The target is an RHS repeat protein from Gammaproteobacteria: IPEGVIRTDDERTHRYHYDSRHRLVHYTRTQYAEPLVESRYLYDPLGRRVAKRVWRRERDLTGWMSLSRKPEVTWYGWDGDRLATIQHDRTRI

The starting design is a 67-residue minibinder: NEEAEIIKFIRERGSILAREGGNAMLDDFLLDIEEHVIADIKDPAIKKRLSKILKEIVAEVKKALSQ

Here is the predicted structure of the unmutated complex.
């Protein structure tokens, strides 16, 4: 299944990877070929998105810029096909 | 240019979802584009135009799915 690519200003590139059922499974954003953001997605057996994990570029204690070690997690709650709740959790998986 | 690239991506993805997707995928798609691409745009006029276009395309796809 094809990758979606969008190139924007300041050499930023957004890359989307979809599975065979057209659900987003992996996203990255780079600038000057350096990673800024990475996301991965979880779905239930019915194909509904239940979680998103996002790693963002940050400066570590040594001064190096890299993706965070722990993700920001967003949980999605569904009522049938209706997205009912979105919960952001910056300290848990 | 970047605005044209984004519009092209939204239309191409919208066409796929109109044929093979559903409302849950459209809601995910709207959130993904707003959070990933539109939020990263610095020019507020471009952000407003893209947000409007995205919502219009999603509405068109939802209408097509209901038929």
């Amino acid at each position: 299944i094809p990758e979606g690519v969008i190139r924007t200003d300041d050499e930023r590139t957004h890359r989307y990877h979809y599975d065979s059922r057209h659900r987003l499974v992996h996203y990255t954003r780079t600038q000057y070929a350096e990673p800024l953001v990475e996301s991965r997605y979880l779905y239930d057996p019915l194909g509904r998105r239940v979680a998103k994990r996002v790693w963002r570029r940050e400066r570590d204690l040594t001064g190096w810029m890299s993706l965070s070690r722990k993700p920001e997690v967003t949980w999605y709650g569904w009522d049938g096909d209706r997205l009912a709740t979105i919960q952001h959790d910056r300290t848990r998986i | 240019n970047e605005e044209a690239e984004i519009i092209k991506f939204i239309r191409e993805r919208g066409s796929i979802l109109a044929r093979e997707g559903g409302n849950a995928m459209l809601d995910d798609f709207l959130l993904d584009i707003e959070e990933h691409v539109i939020a990263d745009i610095k020019d507020p006029a471009i952000k407003k135009r893209l947000s409007k276009i995205l919502k219009e395309i999603v509405a068109e796809v939802k209408k097509a799915l209901s038929q």

The site is a face of β-strands and adjoining loops, with exposed aromatics (Tyr16, Tyr18, Tyr27, Trp78) and basic residues (Arg12, Arg29, Arg49, Lys52). The binder's first helix runs from target Asp9 across Ile6 to His22, while its second presents carboxylates to the basic residues. All structures and binding changes here are computed, not measured. Each round mutates the parent, the best design so far, and only improvements are carried forward.

## Round 1

Binding to the target, given p.Ile16Leu/p.Ala39Glu, is predicted to stay about level. Binder Leu16 rests against target His22 as its isomer did, and position 39 has no steady partner before or after. Binder Glu5 picks up contact with target Arg7, without evident benefit.

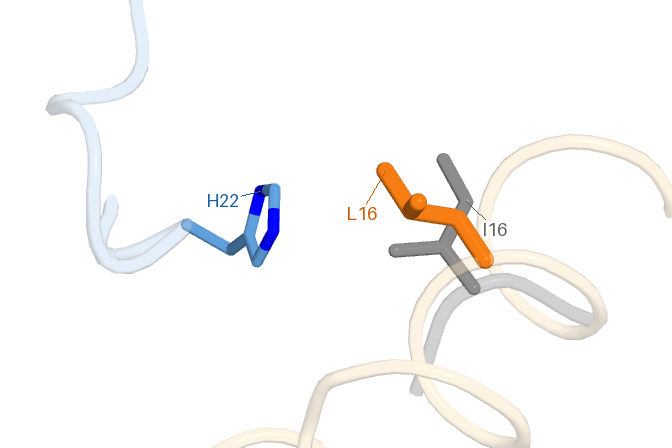
The p.Ile16Leu mutation beside target His22, with the old side chain gray, the new one orange and target residues blue. Each close-up shows one of several predicted models, with close polar atoms joined by dashes; some don't hold up in repeat predictions, and the text doesn't count them.

## Round 2

Should p.His36Asp/p.Asp40Tyr be made, predicted recognition continues essentially unaltered. Binder Asp36 trades histidine's hydrogen bonds to target Tyr16, Tyr41 and Arg29 for a salt bridge to Lys52. Binder Tyr40 lies against target Arg29 but gives up the salt bridges to it and Arg12. Gains and losses may cancel.

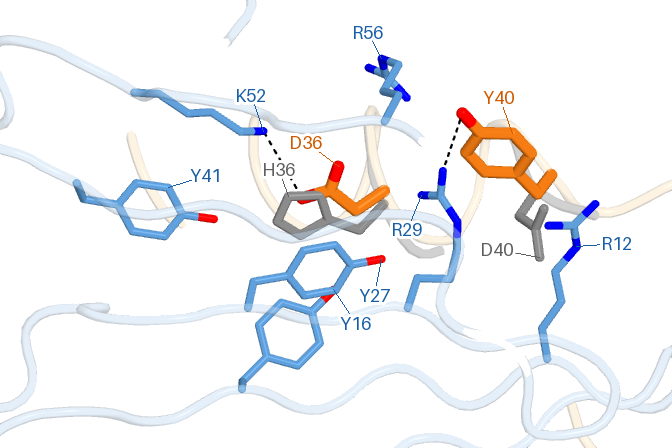
The p.His36Asp/p.Asp40Tyr mutations with target Arg12, Tyr16, Tyr27, Arg29, Tyr41 and Lys52.

## Round 3

The computed binding verdict on p.Glu2His/p.Glu5Trp: worsened. Binder His2 removes a like-charge approach to target Asp9 and shifts its hydrogen bond from that residue's backbone to Arg7's, while binder Trp5 leans on Arg7. These changes look harmless, but binder His36 loses its packing against target Tyr16, which may be the cost.

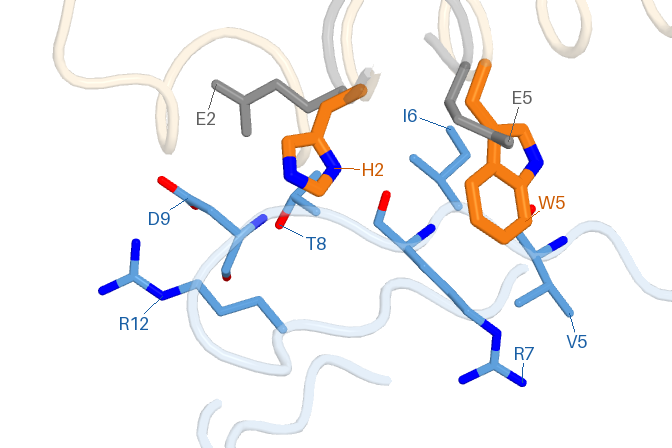
The p.Glu2His/p.Glu5Trp mutations near target Arg7, Thr8 and Asp9.

## Round 4

Given p.Glu5Tyr/p.Phe9Met, predicted binding drops sharply, and the binder cannot be placed reliably. In the parent, Glu5 only grazes target Arg7, whereas Phe9 covers target Gly4, Ile6 and Tyr16. Losing that flat ring is the likelier culprit, though the mutations are not separated.

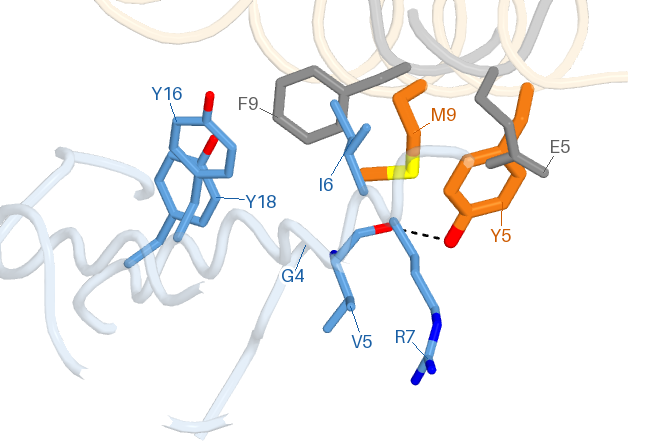
The p.Glu5Tyr/p.Phe9Met mutations with target Gly4, Ile6, Arg7 and Tyr16.

## Round 5

Should p.Arg13Tyr/p.Glu20Asp be made, recognition is expected to deteriorate severely. No trustworthy complex emerges, so only the old contacts can be read. Binder Arg13 lies on target Tyr18 and hydrogen-bonds to the His22 backbone, and binder Glu20 also bonds to His22. Altering both may unseat the helix from this loop.

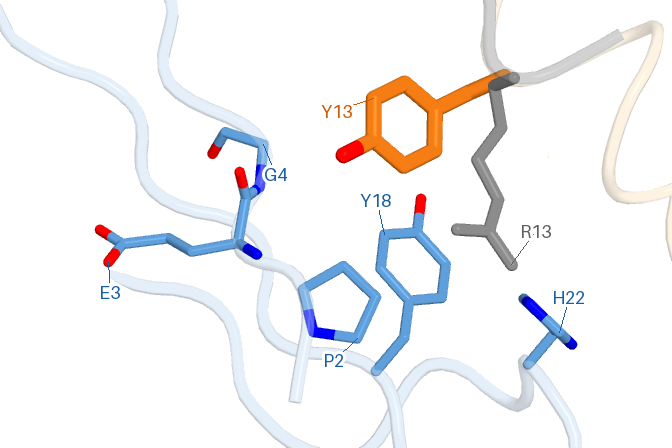
The p.Arg13Tyr mutation near target Tyr18 and His22.

## Round 6

The predicted binding verdict on p.Glu20Gln/p.His36Asn: improved, giving a new parent. Binder Gln20 keeps its packing and hydrogen bond with target His22 while shedding a charge. The smaller binder Asn36 retains target Tyr27 and the backbone hydrogen bond with Arg29, but releases Tyr16 and Tyr41 in this model. The contacts do not explain the gain or show which mutation earns it.

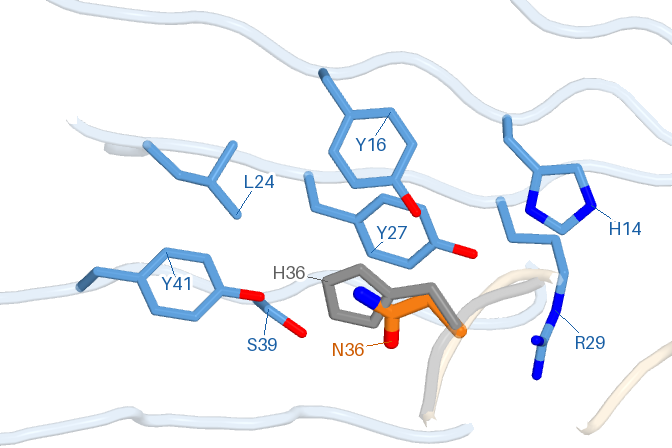
The p.His36Asn mutation among target Tyr16, Tyr27, Arg29 and Tyr41.

## Round 7

Binding, given p.Asp28Leu/p.Lys42Arg, is predicted to rise, and both mutations join the parent. Binder Leu28 forfeits a salt bridge to target Arg49 but still packs there and now reaches Trp78, which binder Ala24 also contacts. Binder Arg42 repeats lysine's salt bridge to target Asp10. Nonpolar cover for the indole is the more plausible source of the gain, although it is not tested alone.

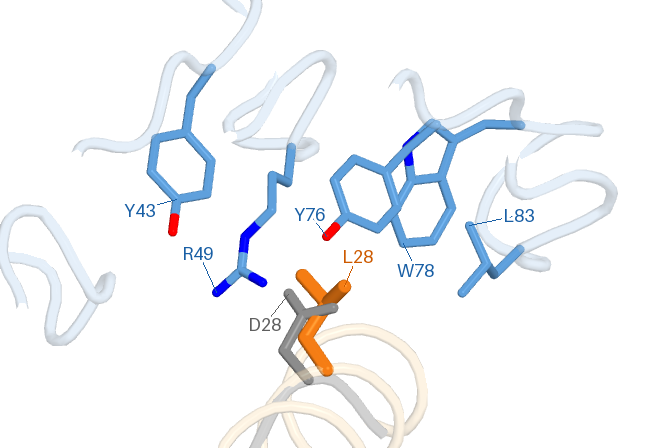
The p.Asp28Leu mutation beside target Arg49 and Trp78.

## Round 8

Should p.Arg13Val/p.Asn36Phe be made, modelled recognition deteriorates greatly. Binder Val13 touches target Ile1 and Tyr18, while binder Met25 leaves target His22. Binder Phe36 packs against target Tyr27, Val37 and Val54, but loses the hydrogen bonds that Asn36 makes in this parent to Tyr16 and the Arg29 backbone. Added nonpolar contact apparently fails to repay the losses.

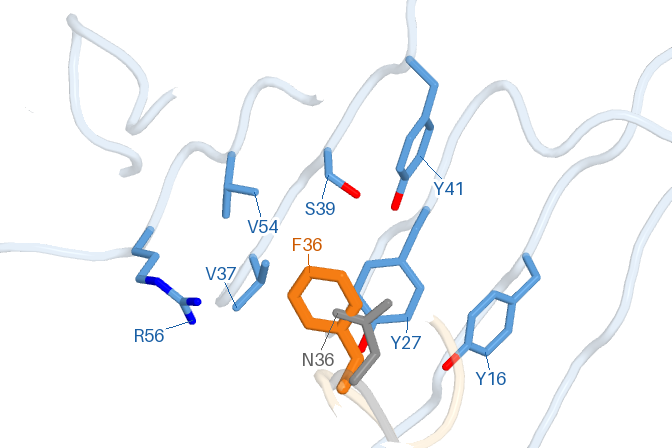
The p.Asn36Phe mutation among target Tyr16, Tyr27, Val37 and Val54.

## Round 9

The computed binding verdict on p.Glu5Asn/p.Arg13Gln: worsened. Binder Asn5 loses only a marginal touch on target Arg7. Binder Gln13 still meets target Tyr18, but is shorter than arginine and cannot offer the ring a cation. Binder Met25 again slips off target His22.

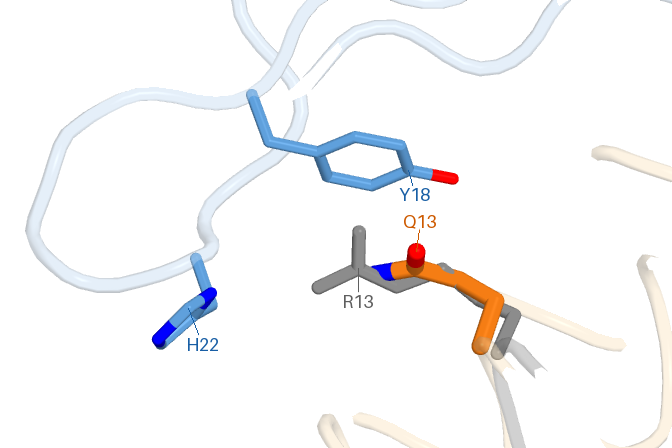
The p.Arg13Gln mutation with target Tyr18 and His22.

## Round 10

Given p.Leu65Ile, predicted binding stays roughly level. This position in the binder's third helix has no steady target contact with either isomer.

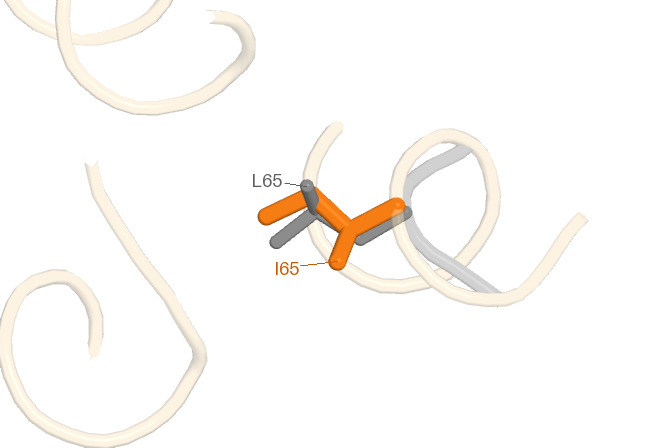
The p.Leu65Ile mutation, with no target residue close enough to draw.

## Round 11

Should p.Arg13Glu/p.Asp40Asn be made, recognition is predicted to deteriorate steeply. Binder Glu13 puts a negative charge against target Tyr18. Binder Asn40 exchanges salt bridges to target Arg12 and Arg29 for a backbone hydrogen bond with Arg12, and new backbone bonds at binder Asn36 bring no rescue. Since round 2 tolerates losing those bridges, the charge reversal at position 13 is the stronger suspect.

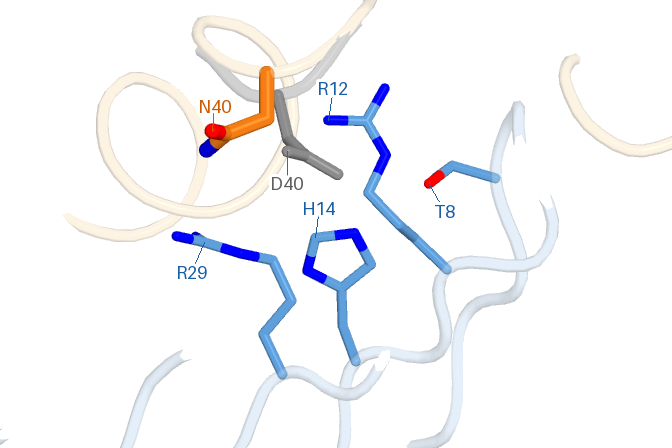
The p.Asp40Asn mutation near target Arg12, His14 and Arg29.

## Round 12

The modelled binding verdict on p.Leu28Ile/p.Ile33Val: worsened. Binder Ile28 keeps target Arg49 and Trp78 and adds Tyr76, but the shorter binder Val33 scarcely reaches target Tyr16. Binder Asp32 also loses a backbone hydrogen bond with that tyrosine. Looser packing there may be responsible, or the poorer helix propensity of β-branched Ile28.

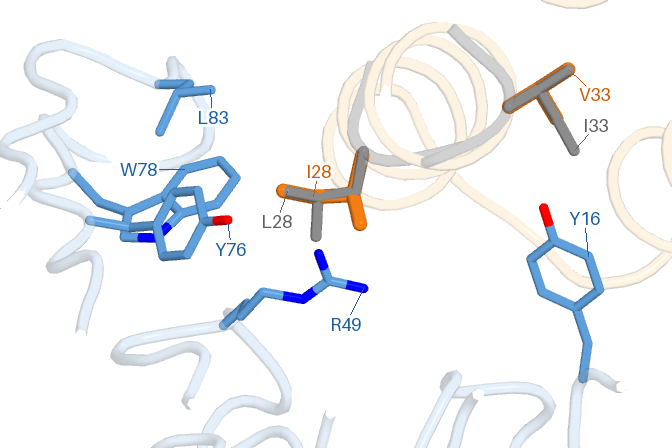
The p.Leu28Ile/p.Ile33Val mutations with target Tyr16, Arg49, Tyr76 and Trp78.

## Round 13

Binding, given p.Arg13Asn, is predicted to drop sharply. Binder Asn13 only brushes target Tyr18, and binder Met25 loses target His22. This single mutation shows that position 13 matters in its own right, probably because arginine has both the reach and the positive charge to engage the aromatic ring.

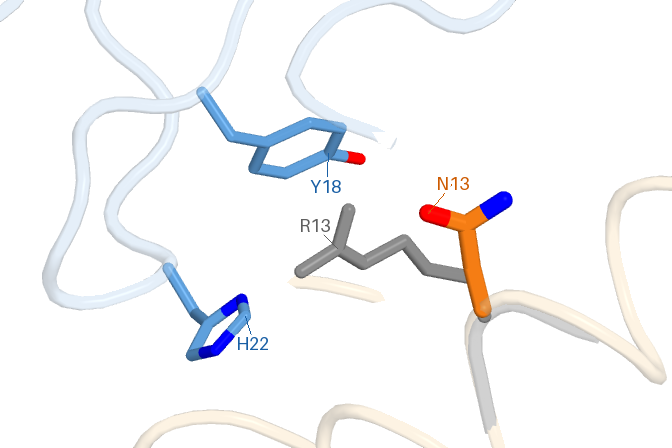
The p.Arg13Asn mutation beside target Tyr18 and His22.

## Round 14

Should p.Arg13Tyr/p.Ile33Thr be made, expected recognition deteriorates. Binder Tyr13 contacts target Ile1 and Tyr18, but binder Phe9 comes away from target Gly4. Binder Thr33, like valine before it, falls nearly out of reach of target Tyr16. Either change could account for the loss.

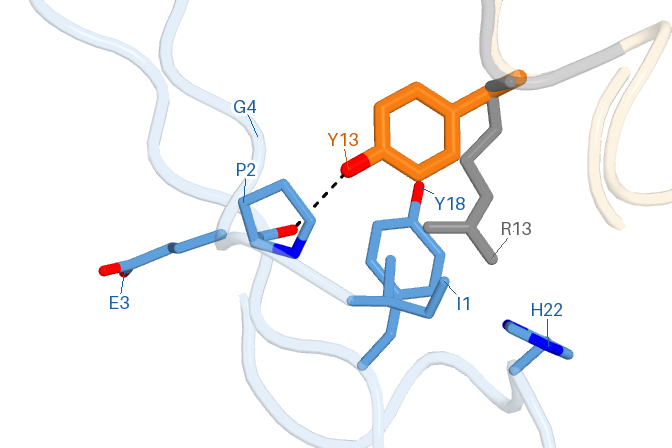
The p.Arg13Tyr mutation with target Ile1, Gly4, Tyr18 and His22.

## Round 15

The predicted binding verdict on p.Val37His: improved, and it enters the parent. Binder His37 keeps valine's contacts with target Ile6 and His14 and gives up Tyr16. Binder Asn36 now packs on that tyrosine, while binder Asp32 loses its backbone bond there. The flat, polar imidazole may fit better beside target His14, though the contacts alone do not establish why.

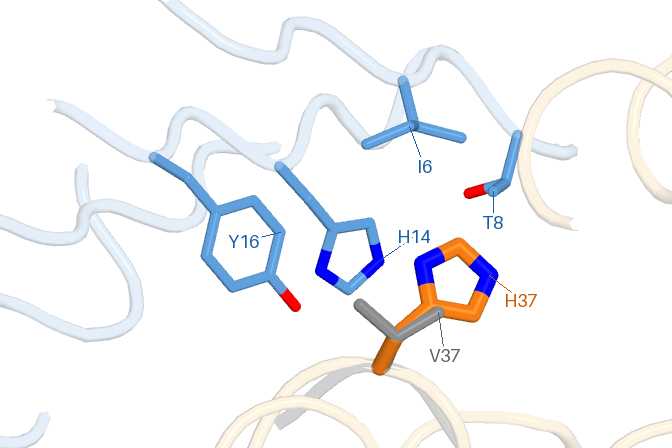
The p.Val37His mutation among target Ile6, Thr8, His14 and Tyr16.

## Round 16

Given p.Lys48Ala, computed binding stays about level. Neither side chain engages the target from the binder's third helix, so this charge seems dispensable.

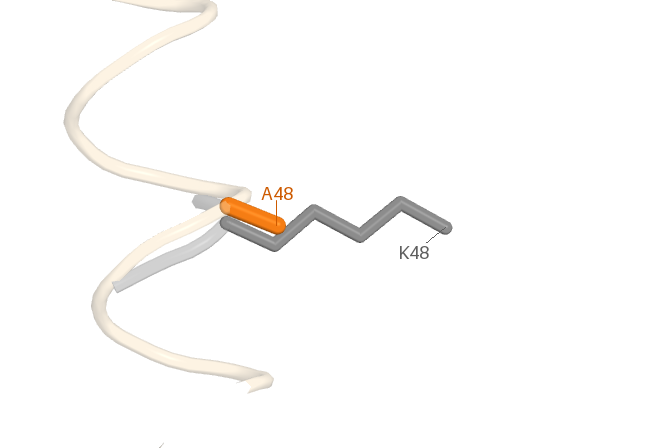
The p.Lys48Ala mutation, with no target residue near enough to show.

## Round 17

Should p.Ile46Met be made, recognition is expected to continue much as before. One hydrophobic residue replaces another in the binder's third helix, and neither has a lasting target contact.

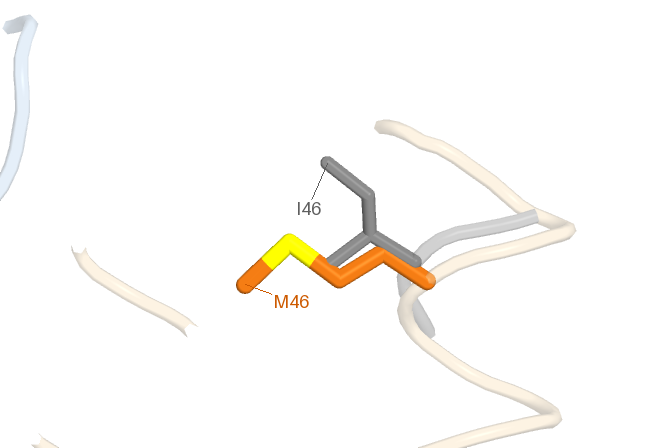
The p.Ile46Met mutation, with no target residue within drawing range.

## Round 18

The computed binding verdict on p.Arg13Met/p.Met25Asn: worsened. Binder Met13 preserves much of arginine's length and still lies on target Tyr18, but carries no charge. Binder Asn25 abandons methionine's contact with target His22. Both may contribute, so this does not settle whether length alone suffices at position 13.

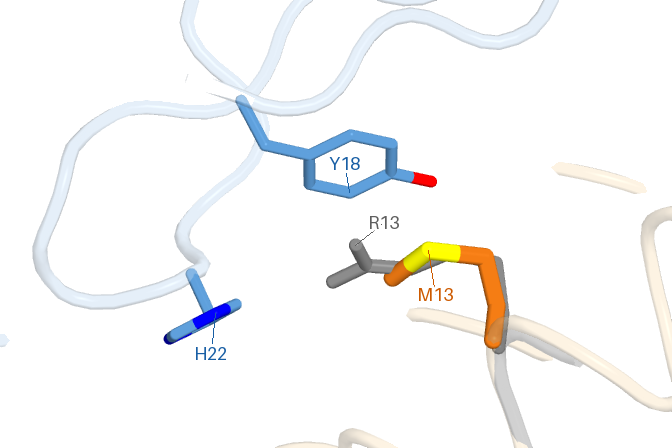
The p.Arg13Met mutation near target Tyr18 and His22.

## The resulting design

The best design is the one from round 15: NEEAEIIKFIRERGSILARQGGNAMLDLFLLDIEENHIADIRDPAIKKRLSKILKEIVAEVKKALSQ

It carries p.Glu20Gln/p.Asp28Leu/p.His36Asn/p.Val37His/p.Lys42Arg. Its modelled interface is confident, and it is predicted to bind far better than the starting design.

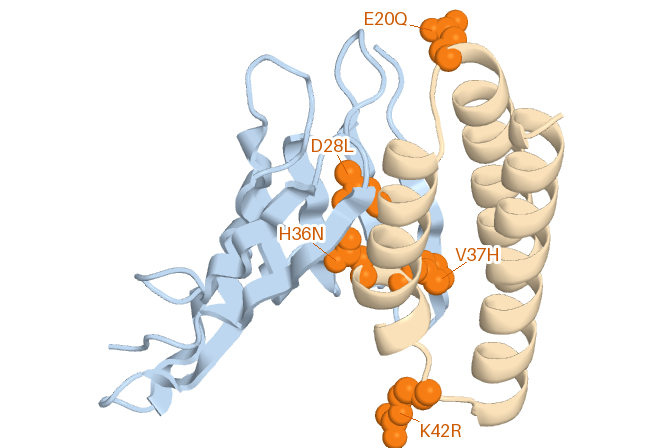
The final complex, with the target pale blue, the binder pale orange and side chains that differ from the start as orange spheres.

## What this target wants

On the binder's first helix, the predictions favor a long, cationic Arg13 against target Tyr18. Every design replacing it fares worse, although only asparagine is tested alone. They also support an aromatic Phe9 over target Gly4, Ile6 and Tyr16, and a hydrogen-bonding Gln20 at target His22, both on evidence from paired mutations.

On the second helix, they favor nonpolar Leu28 against target Trp78 and Arg49, Met25 against target His22, and Ile33 with enough bulk to reach target Tyr16. Small, polar Asn36 appears to suit the space by target Tyr27, and His37 beside target Ile6 and His14 is the only gain traced to a single mutation. Binder Asp32, Glu35 and Asp40 pair with the target's basic residues, though the Asp40 bridges are not shown to be essential.

The predictions argue against replacing binder Arg13 and, less firmly, against removing the ring at position 9, shrinking position 33 or placing a bulky hydrophobe at position 36. The mutations tried in the third helix make little predicted difference to binding.